The target is a bacterial (S)-ureidoglycine aminohydrolase cupin domain-containing protein.

Target sequence: MSKIIVTKLTEKEITDRKIKSWPIWSKEISRFSWTYDSDEECQILEGEFRVETAEGIFEVKAGDFVVFKKGLECVWDITKPVRKHYNFPE

Starting nanobody, numbered sequentially along the chain: EVQLVESGGGLVQPGGSLTLSCAASGFKHRFYQMAWYRQAPGKKRELVAGISHGFHIDYMDSVKGRFTISRDNAKNSVYLQMNSLRAEDTAVYYCAASRPPSDEFDYWGQGTLVTVSS

The predicted pose of the binder on its target:
């Protein structure tokens, strides 16, 4: 099963989940490896990046909502500087 | 503004123990990964121990079994219990924090000096 889910939330869903109160993460154009030791949810505000995984390459851009599942091993490849809200669900 | 303040450094004899503390302010601790680094004179700064937001822990080989990292999210603090200290543990110890995912640490304390000497 996929360990990364890229989707879009409606404005109502963003408001109802209080995503705008989540902390902000940002990073410049760069490339780095990452292993997720817990789930992370992200609402992308700015930028573009790719997530390279054993299952394929996932392209992500501003407006997307992304769930990274525990155990995902990947490479982040940021092609436009990223800003996002992030949270660690239980 | 994120601030990290270390304490607990000092002079200790070989075989002794020290507890380092790092108090954080300006952020909700649970959203950050935390680490202790050290730098001895003439050497590169090196990772000693890391602890993720999910309490996953990693240690450098030379400190395994002697050092213990822990965090208290309610107190916005991270600790390093150092036991069985050796002369080669002499260094300035730094607390560091970053927002994951990141292979770098963005926030650093001023450091606390640990001297292990007879």

All structures and binding outcomes here are computed predictions, with no experiment behind them.

Problem: Could F31Y/R99Q boost the binder's predicted affinity for the target?

Solution: Yes, predicted binding rises greatly, and this design becomes the running best. In CDR1, Tyr31 keeps phenylalanine's contacts with target Pro23, Tyr86, Asn87 and Phe88 and adds a hydrogen bond to Asn87. In CDR3, Gln99 preserves arginine's bonds to target Ile24 and Trp25 and adds one to Tyr86. Binder Arg30 also gains a bond to the backbone of target Phe88. The added bonds may explain the gain, but this design cannot apportion credit between the mutations.

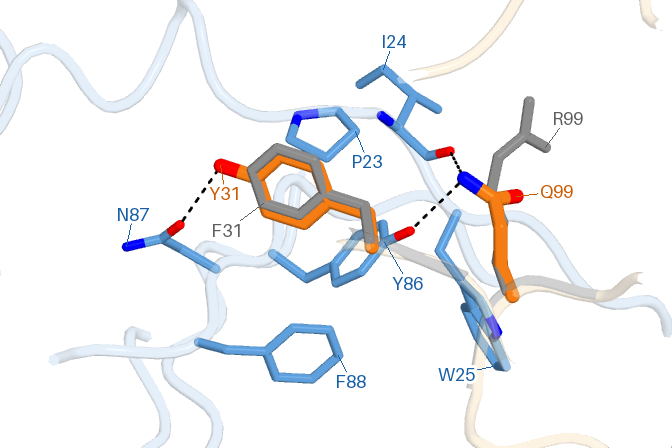
F31Y/R99Q, with old side chains gray, new ones orange, and target residues, including Tyr86 and Asn87, blue. The close-ups each come from a single predicted structure, whose polar contacts are dashed; a bond that most other predictions lack is treated as absent in the text.

Problem: What happens to predicted affinity when P100G is introduced into the binder?

Solution: Predicted affinity falls sharply. Pro100 in CDR3 rests against target Trp34 and Phe88, whereas glycine only grazes Trp25 and Trp34. Binder Gln33 picks up contact with target Trp34, but binder Pro101 loses its backbone hydrogen bond to target Trp25. Proline probably supplies both nonpolar surface and loop stiffness.

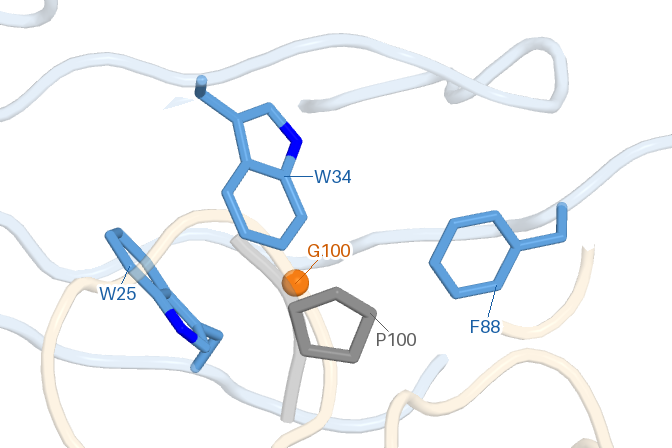
P100G beside target Trp25, Trp34 and Phe88.

Problem: Is it true that Y31I would leave predicted binding unaffected?

Solution: No, binding is predicted to drop steeply. Binder Tyr31 lies against target Pro23, Tyr86, Asn87 and Phe88, while the isoleucine design has no reliable modelled position. A short, branched side chain plausibly replaces neither the flat ring nor its hydroxyl.

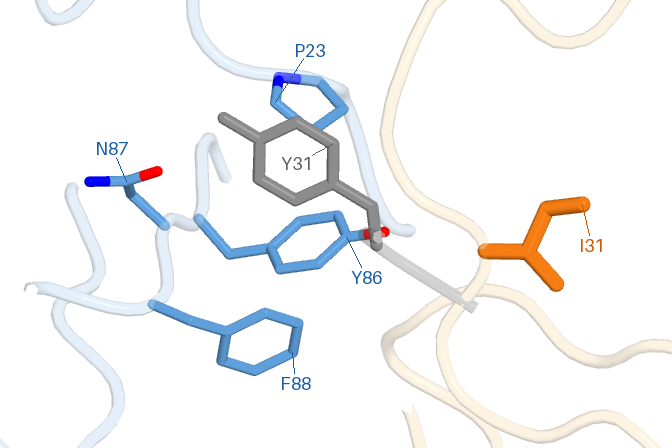
Y31I overlaid on the earlier design's pose, with target Pro23, Tyr86, Asn87 and Phe88.

Problem: Is the Q99W design predicted to bind worse than the running best?

Solution: Yes, it is predicted to be far worse. Binder Gln99 hydrogen-bonds to target Tyr86 and the Ile24 backbone, and uses its own backbone to bond to Trp25. The tryptophan design cannot be placed with confidence, perhaps because an indole is too bulky for this polar arrangement.

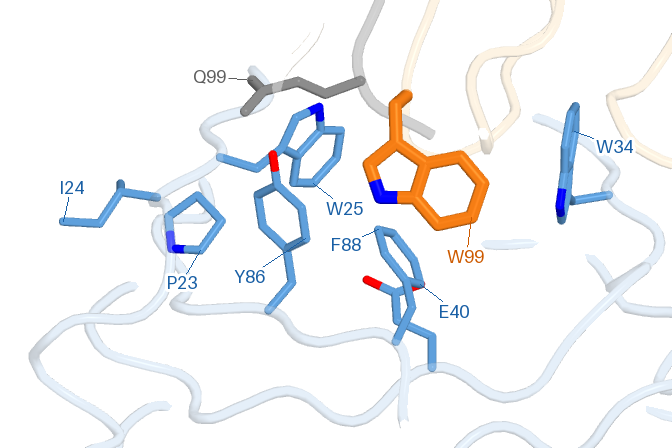
Q99W among target residues including Ile24, Trp25 and Tyr86.

Problem: Could you tell me whether D103N improves this binder's predicted affinity?

Solution: Yes, predicted affinity improves, and D103N joins F31Y/R99Q in the running best. Asp103 in CDR3 leans on target Phe32. Asparagine instead hydrogen-bonds to the backbone of target Ser33 and sits against Trp34. Its neutral amide is similar in size but can donate a hydrogen bond, which probably suits this aromatic stretch of strand better than a negative charge.

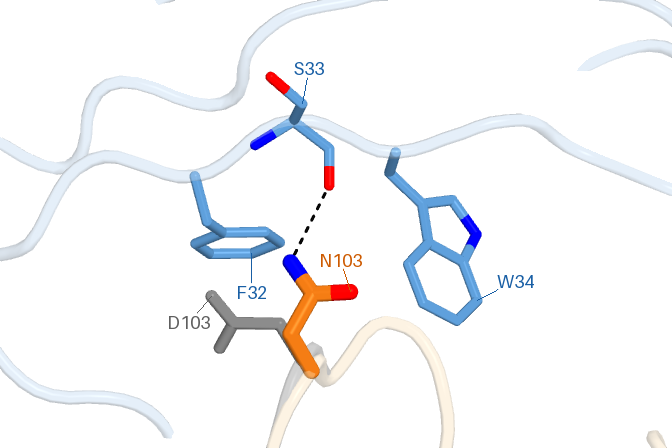
D103N alongside target Phe32, Ser33 and Trp34.

Problem: Could H56R/P101K strengthen predicted binding to the target?

Solution: No, it is expected to weaken binding greatly. His56 in CDR2 touches target Asp37, and Pro101 in CDR3 nestles among target Trp25, Phe32, Trp34 and Trp76. The new design yields no trustworthy pose. A flexible, charged lysine may sit poorly among those rings, but its effect cannot be separated from that of binder Arg56.

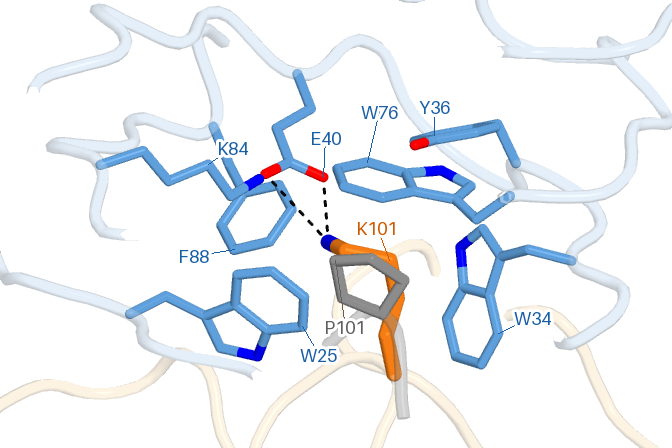
P101K with target residues including Trp25, Trp34, Glu40 and Trp76.

Problem: What happens to modelled affinity when the binder takes on R30A?

Solution: Modelled affinity falls a long way. Arg30 in CDR1 bonds to the backbone of target Phe88 and forms a salt bridge with Glu90, while alanine holds no lasting contact. Although binder His29 now meets target Pro23, binder Tyr31 loses its backbone bond to target Tyr86 and its packing against Asn87, and binder Gln99 loses its packing against target Tyr86. The long, positive side chain seems to steady its neighbours too.

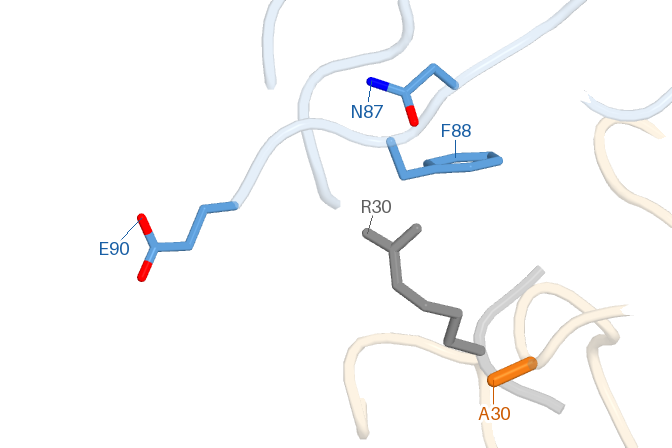
R30A near target Asn87, Phe88 and Glu90.

Problem: Is it true that Q99F would make no difference to predicted binding?

Solution: No, predicted binding drops heavily. Phenylalanine loses glutamine's hydrogen bonds and only brushes target Trp25 and Tyr86. CDR1 contacts change as well: binder His29 gains target Pro23 and Tyr86, but binder Arg30 and Tyr31 lose their respective bonds to target Phe88 and Tyr86. Despite its aromatic surroundings, this position appears to need a polar group.

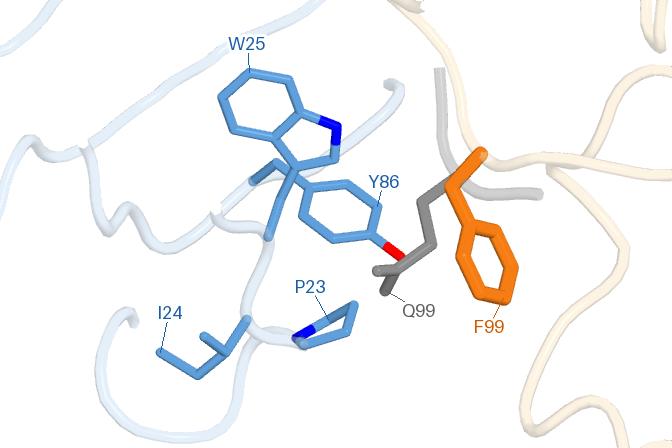
Q99F with target Pro23, Ile24, Trp25 and Tyr86.

Problem: Is the Y31F design expected to be a weaker binder than the running best?

Solution: Yes, it is expected to be much weaker, and its placement is uncertain. This reversion removes only the hydroxyl of binder Tyr31, suggesting that the hydrogen bond to target Asn87 matters. Phe31 does form an interface in the starting nanobody, so the cost may depend on the residues at binder positions 99 and 103.

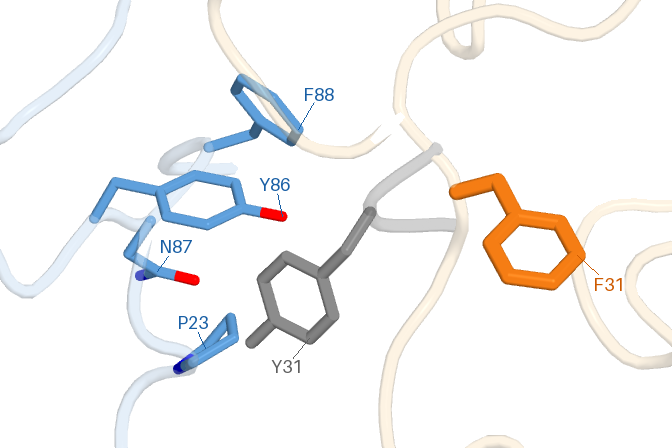
Y31F superimposed on the earlier design's pose, with target Pro23, Tyr86, Asn87 and Phe88.

Problem: Would you tell me whether P101Q improves predicted affinity?

Solution: No, predicted affinity drops markedly. Glutamine still lies among target Trp25, Phe32, Trp34 and Trp76, and even adds hydrogen bonds to Tyr36 and Lys84. However, backbone bonding to target Trp25 passes from binder residues 99 and 101 to Pro100, and binder Asn103 lets go of target Ser33 and Trp34. Proline may maintain a loop shape worth more than the new bonds.

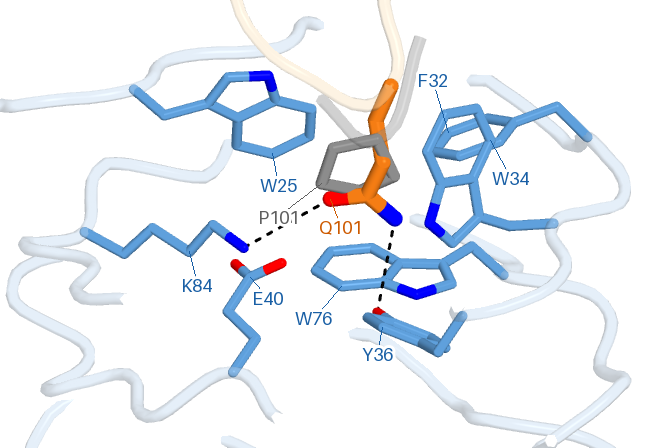
P101Q amid target residues including Trp25, Trp34, Tyr36 and Lys84.

Problem: Could S52T/P101Q raise the binder's computed affinity?

Solution: No, computed affinity is far lower. In the running best, Ser52 in CDR2 hydrogen-bonds to target Asp37, and binder Pro101 occupies the target's aromatic pocket. The new design gives no dependable structure to compare. P101Q is already very costly alone, so the effect of S52T remains unknown.

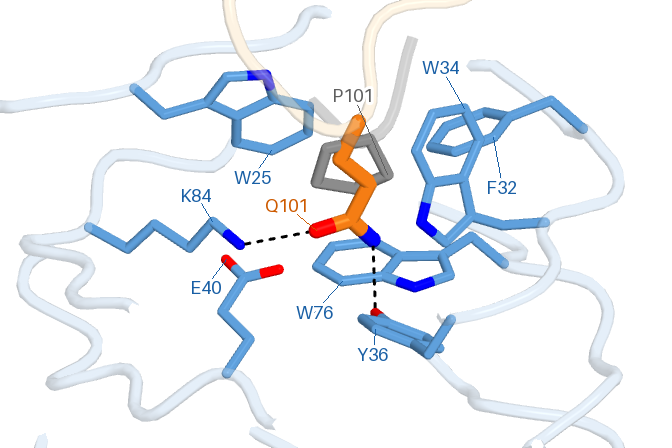
The P101Q mutation of S52T/P101Q, with target residues including Trp25, Phe32, Trp34 and Trp76.

Problem: What becomes of predicted affinity when P101M is introduced?

Solution: Predicted affinity falls steeply. Methionine touches the same target rings as proline, but backbone bonding to target Trp25 again shifts from binder residues 99 and 101 to Pro100. Binder Tyr31 and Gln99 also lose hydrogen bonds to target Tyr86. Being nonpolar is apparently not enough, which again points to proline's constrained backbone.

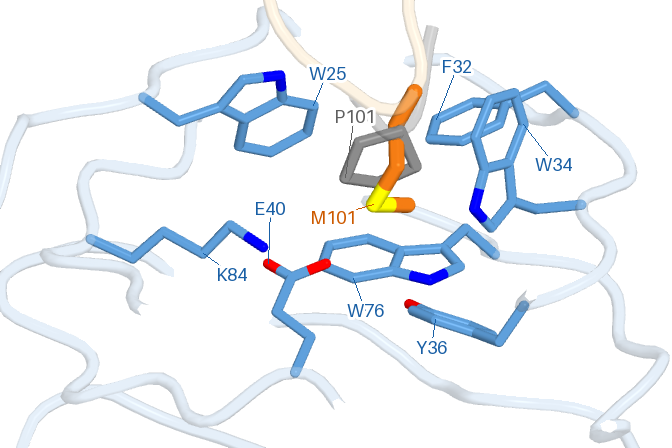
P101M surrounded by target residues including Trp25, Phe32, Trp34 and Trp76.

Problem: Is it true that S52N would leave modelled binding as it is?

Solution: No, modelled binding becomes much weaker. The small hydroxyl of binder Ser52 bonds to target Asp37. Asparagine can also donate hydrogen bonds, but may be too long for this spot. With no reliable pose for the design, the contacts cannot settle the cause.

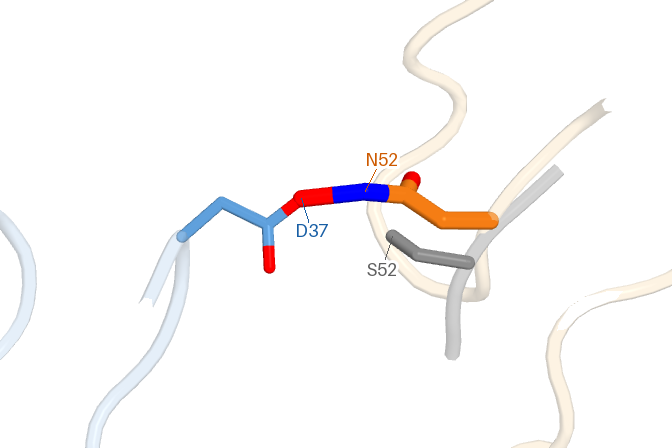
S52N next to target Asp37.

Problem: Is the N103T design worse in predicted binding than the running best?

Solution: Yes, the prediction is far worse. Binder Asn103 reaches the backbone of target Ser33 and rests on Trp34, whereas the threonine design has no well-defined placement. Threonine is polar too, but it is shorter and branches near the backbone, so it may lack the necessary reach.

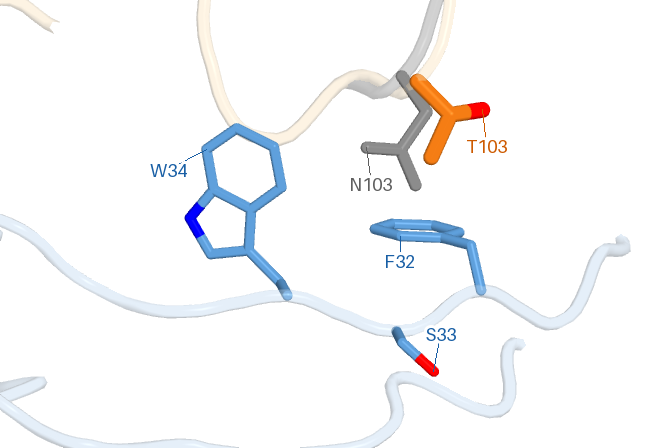
N103T with target Phe32, Ser33 and Trp34.

Problem: May I ask whether Y31F/H53Y improves the binder's predicted affinity?

Solution: No, predicted affinity drops greatly. Binder Tyr31 bonds to target Asn87, while His53 in CDR2 bonds to target Ser38 and lies against Phe88. With both replaced, the complex cannot be modelled confidently. Y31F alone carries a large penalty, so this shows only that H53Y does not rescue it.

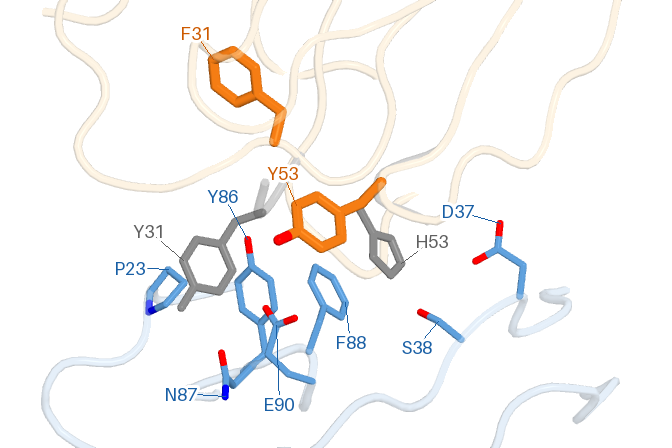
Y31F/H53Y laid over the earlier design's pose, with target residues including Ser38, Asn87 and Phe88.

Problem: Could Q99V boost predicted binding?

Solution: No, it is predicted to reduce binding severely. Valine keeps the backbone bond to target Trp25 and contacts Trp25 and Tyr86, but cannot make glutamine's side-chain bonds to Ile24 and Tyr86. As with Q99F, binder His29 engages target Tyr86 while binder Arg30 and Tyr31 lose hydrogen bonds. The glutamine amide may therefore help seat CDR1 as well as CDR3.

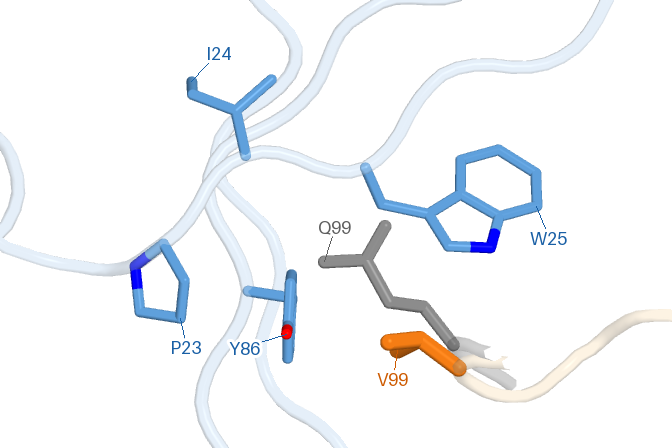
Q99V beside target Pro23, Ile24, Trp25 and Tyr86.

Problem: What happens to computed affinity with P100Y in the binder?

Solution: Computed affinity falls sharply. Binder Pro100 fits against target Trp34 and Phe88, and no convincing pose emerges with tyrosine. The large ring may crowd the site, and like glycine it gives up proline's restraint on the loop.

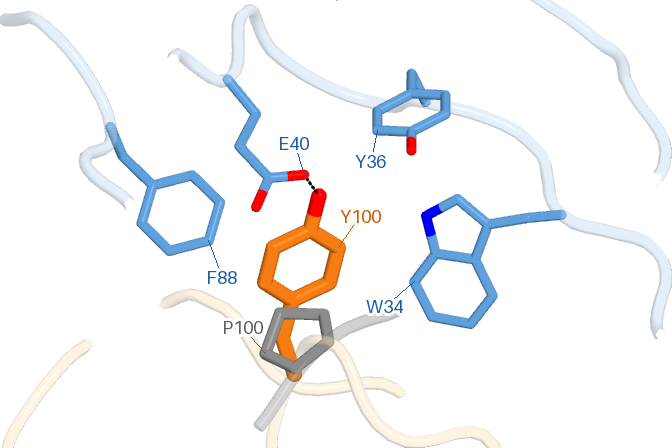
P100Y near target Trp34, Tyr36, Glu40 and Phe88.

Problem: Is it true that N103W would leave predicted binding unchanged?

Solution: No, predicted binding drops by a wide margin. Tryptophan keeps asparagine's contact with target Trp34 but not its bond to the Ser33 backbone, and binder Pro101 loses its bond to target Trp25. A new salt bridge from binder Glu104 to target Lys27 apparently does not compensate. A well-placed amide seems more useful here than bulk.

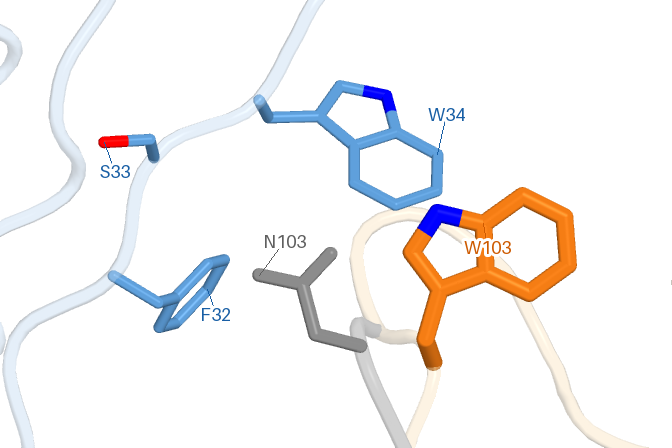
N103W alongside target Phe32, Ser33 and Trp34.

The best design overall is F31Y/R99Q/D103N, which has a confidently modelled interface and is predicted to bind far better than the starting nanobody.

Its sequence: EVQLVESGGGLVQPGGSLTLSCAASGFKHRYYQMAWYRQAPGKKRELVAGISHGFHIDYMDSVKGRFTISRDNAKNSVYLQMNSLRAEDTAVYYCAASQPPSNEFDYWGQGTLVTVSS

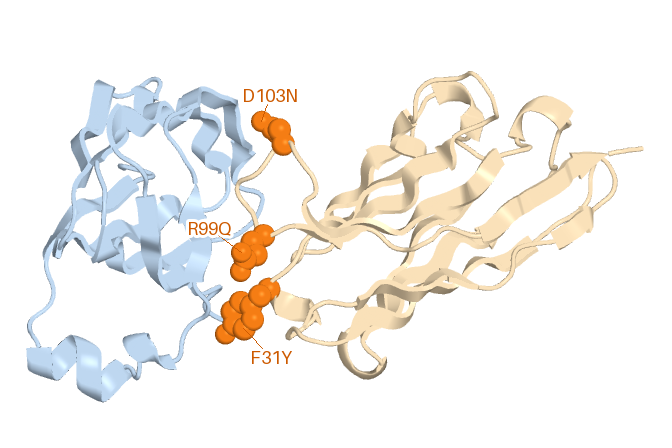
The whole final complex, with the target pale blue, the binder pale orange and the side chains of F31Y/R99Q/D103N as orange spheres.

For this target, the predictions favor a CDR3 with Pro100 and Pro101 set against the aromatic cluster of target Trp25, Phe32, Trp34, Trp76 and Phe88. Neutral amides flank the prolines: binder Gln99 bonds to target Ile24, Trp25 and Tyr86, and binder Asn103 to the backbone of target Ser33. In CDR1, they favor Arg30, which reaches target Phe88 and Glu90, and a tyrosine at binder position 31, offering both a ring and a hydroxyl near target Asn87. In CDR2, the small Ser52 is preferred to asparagine opposite target Asp37. Binder His53 and His56 also touch the target, but neither is mutated alone, so their preferences remain open.

The predictions argue against replacing either proline, trimming Arg30 to alanine, removing the Tyr31 hydroxyl, or putting aromatic or short, branched side chains at binder positions 99 and 103. They also disfavor new contacts that come at the expense of the existing backbone hydrogen bonds.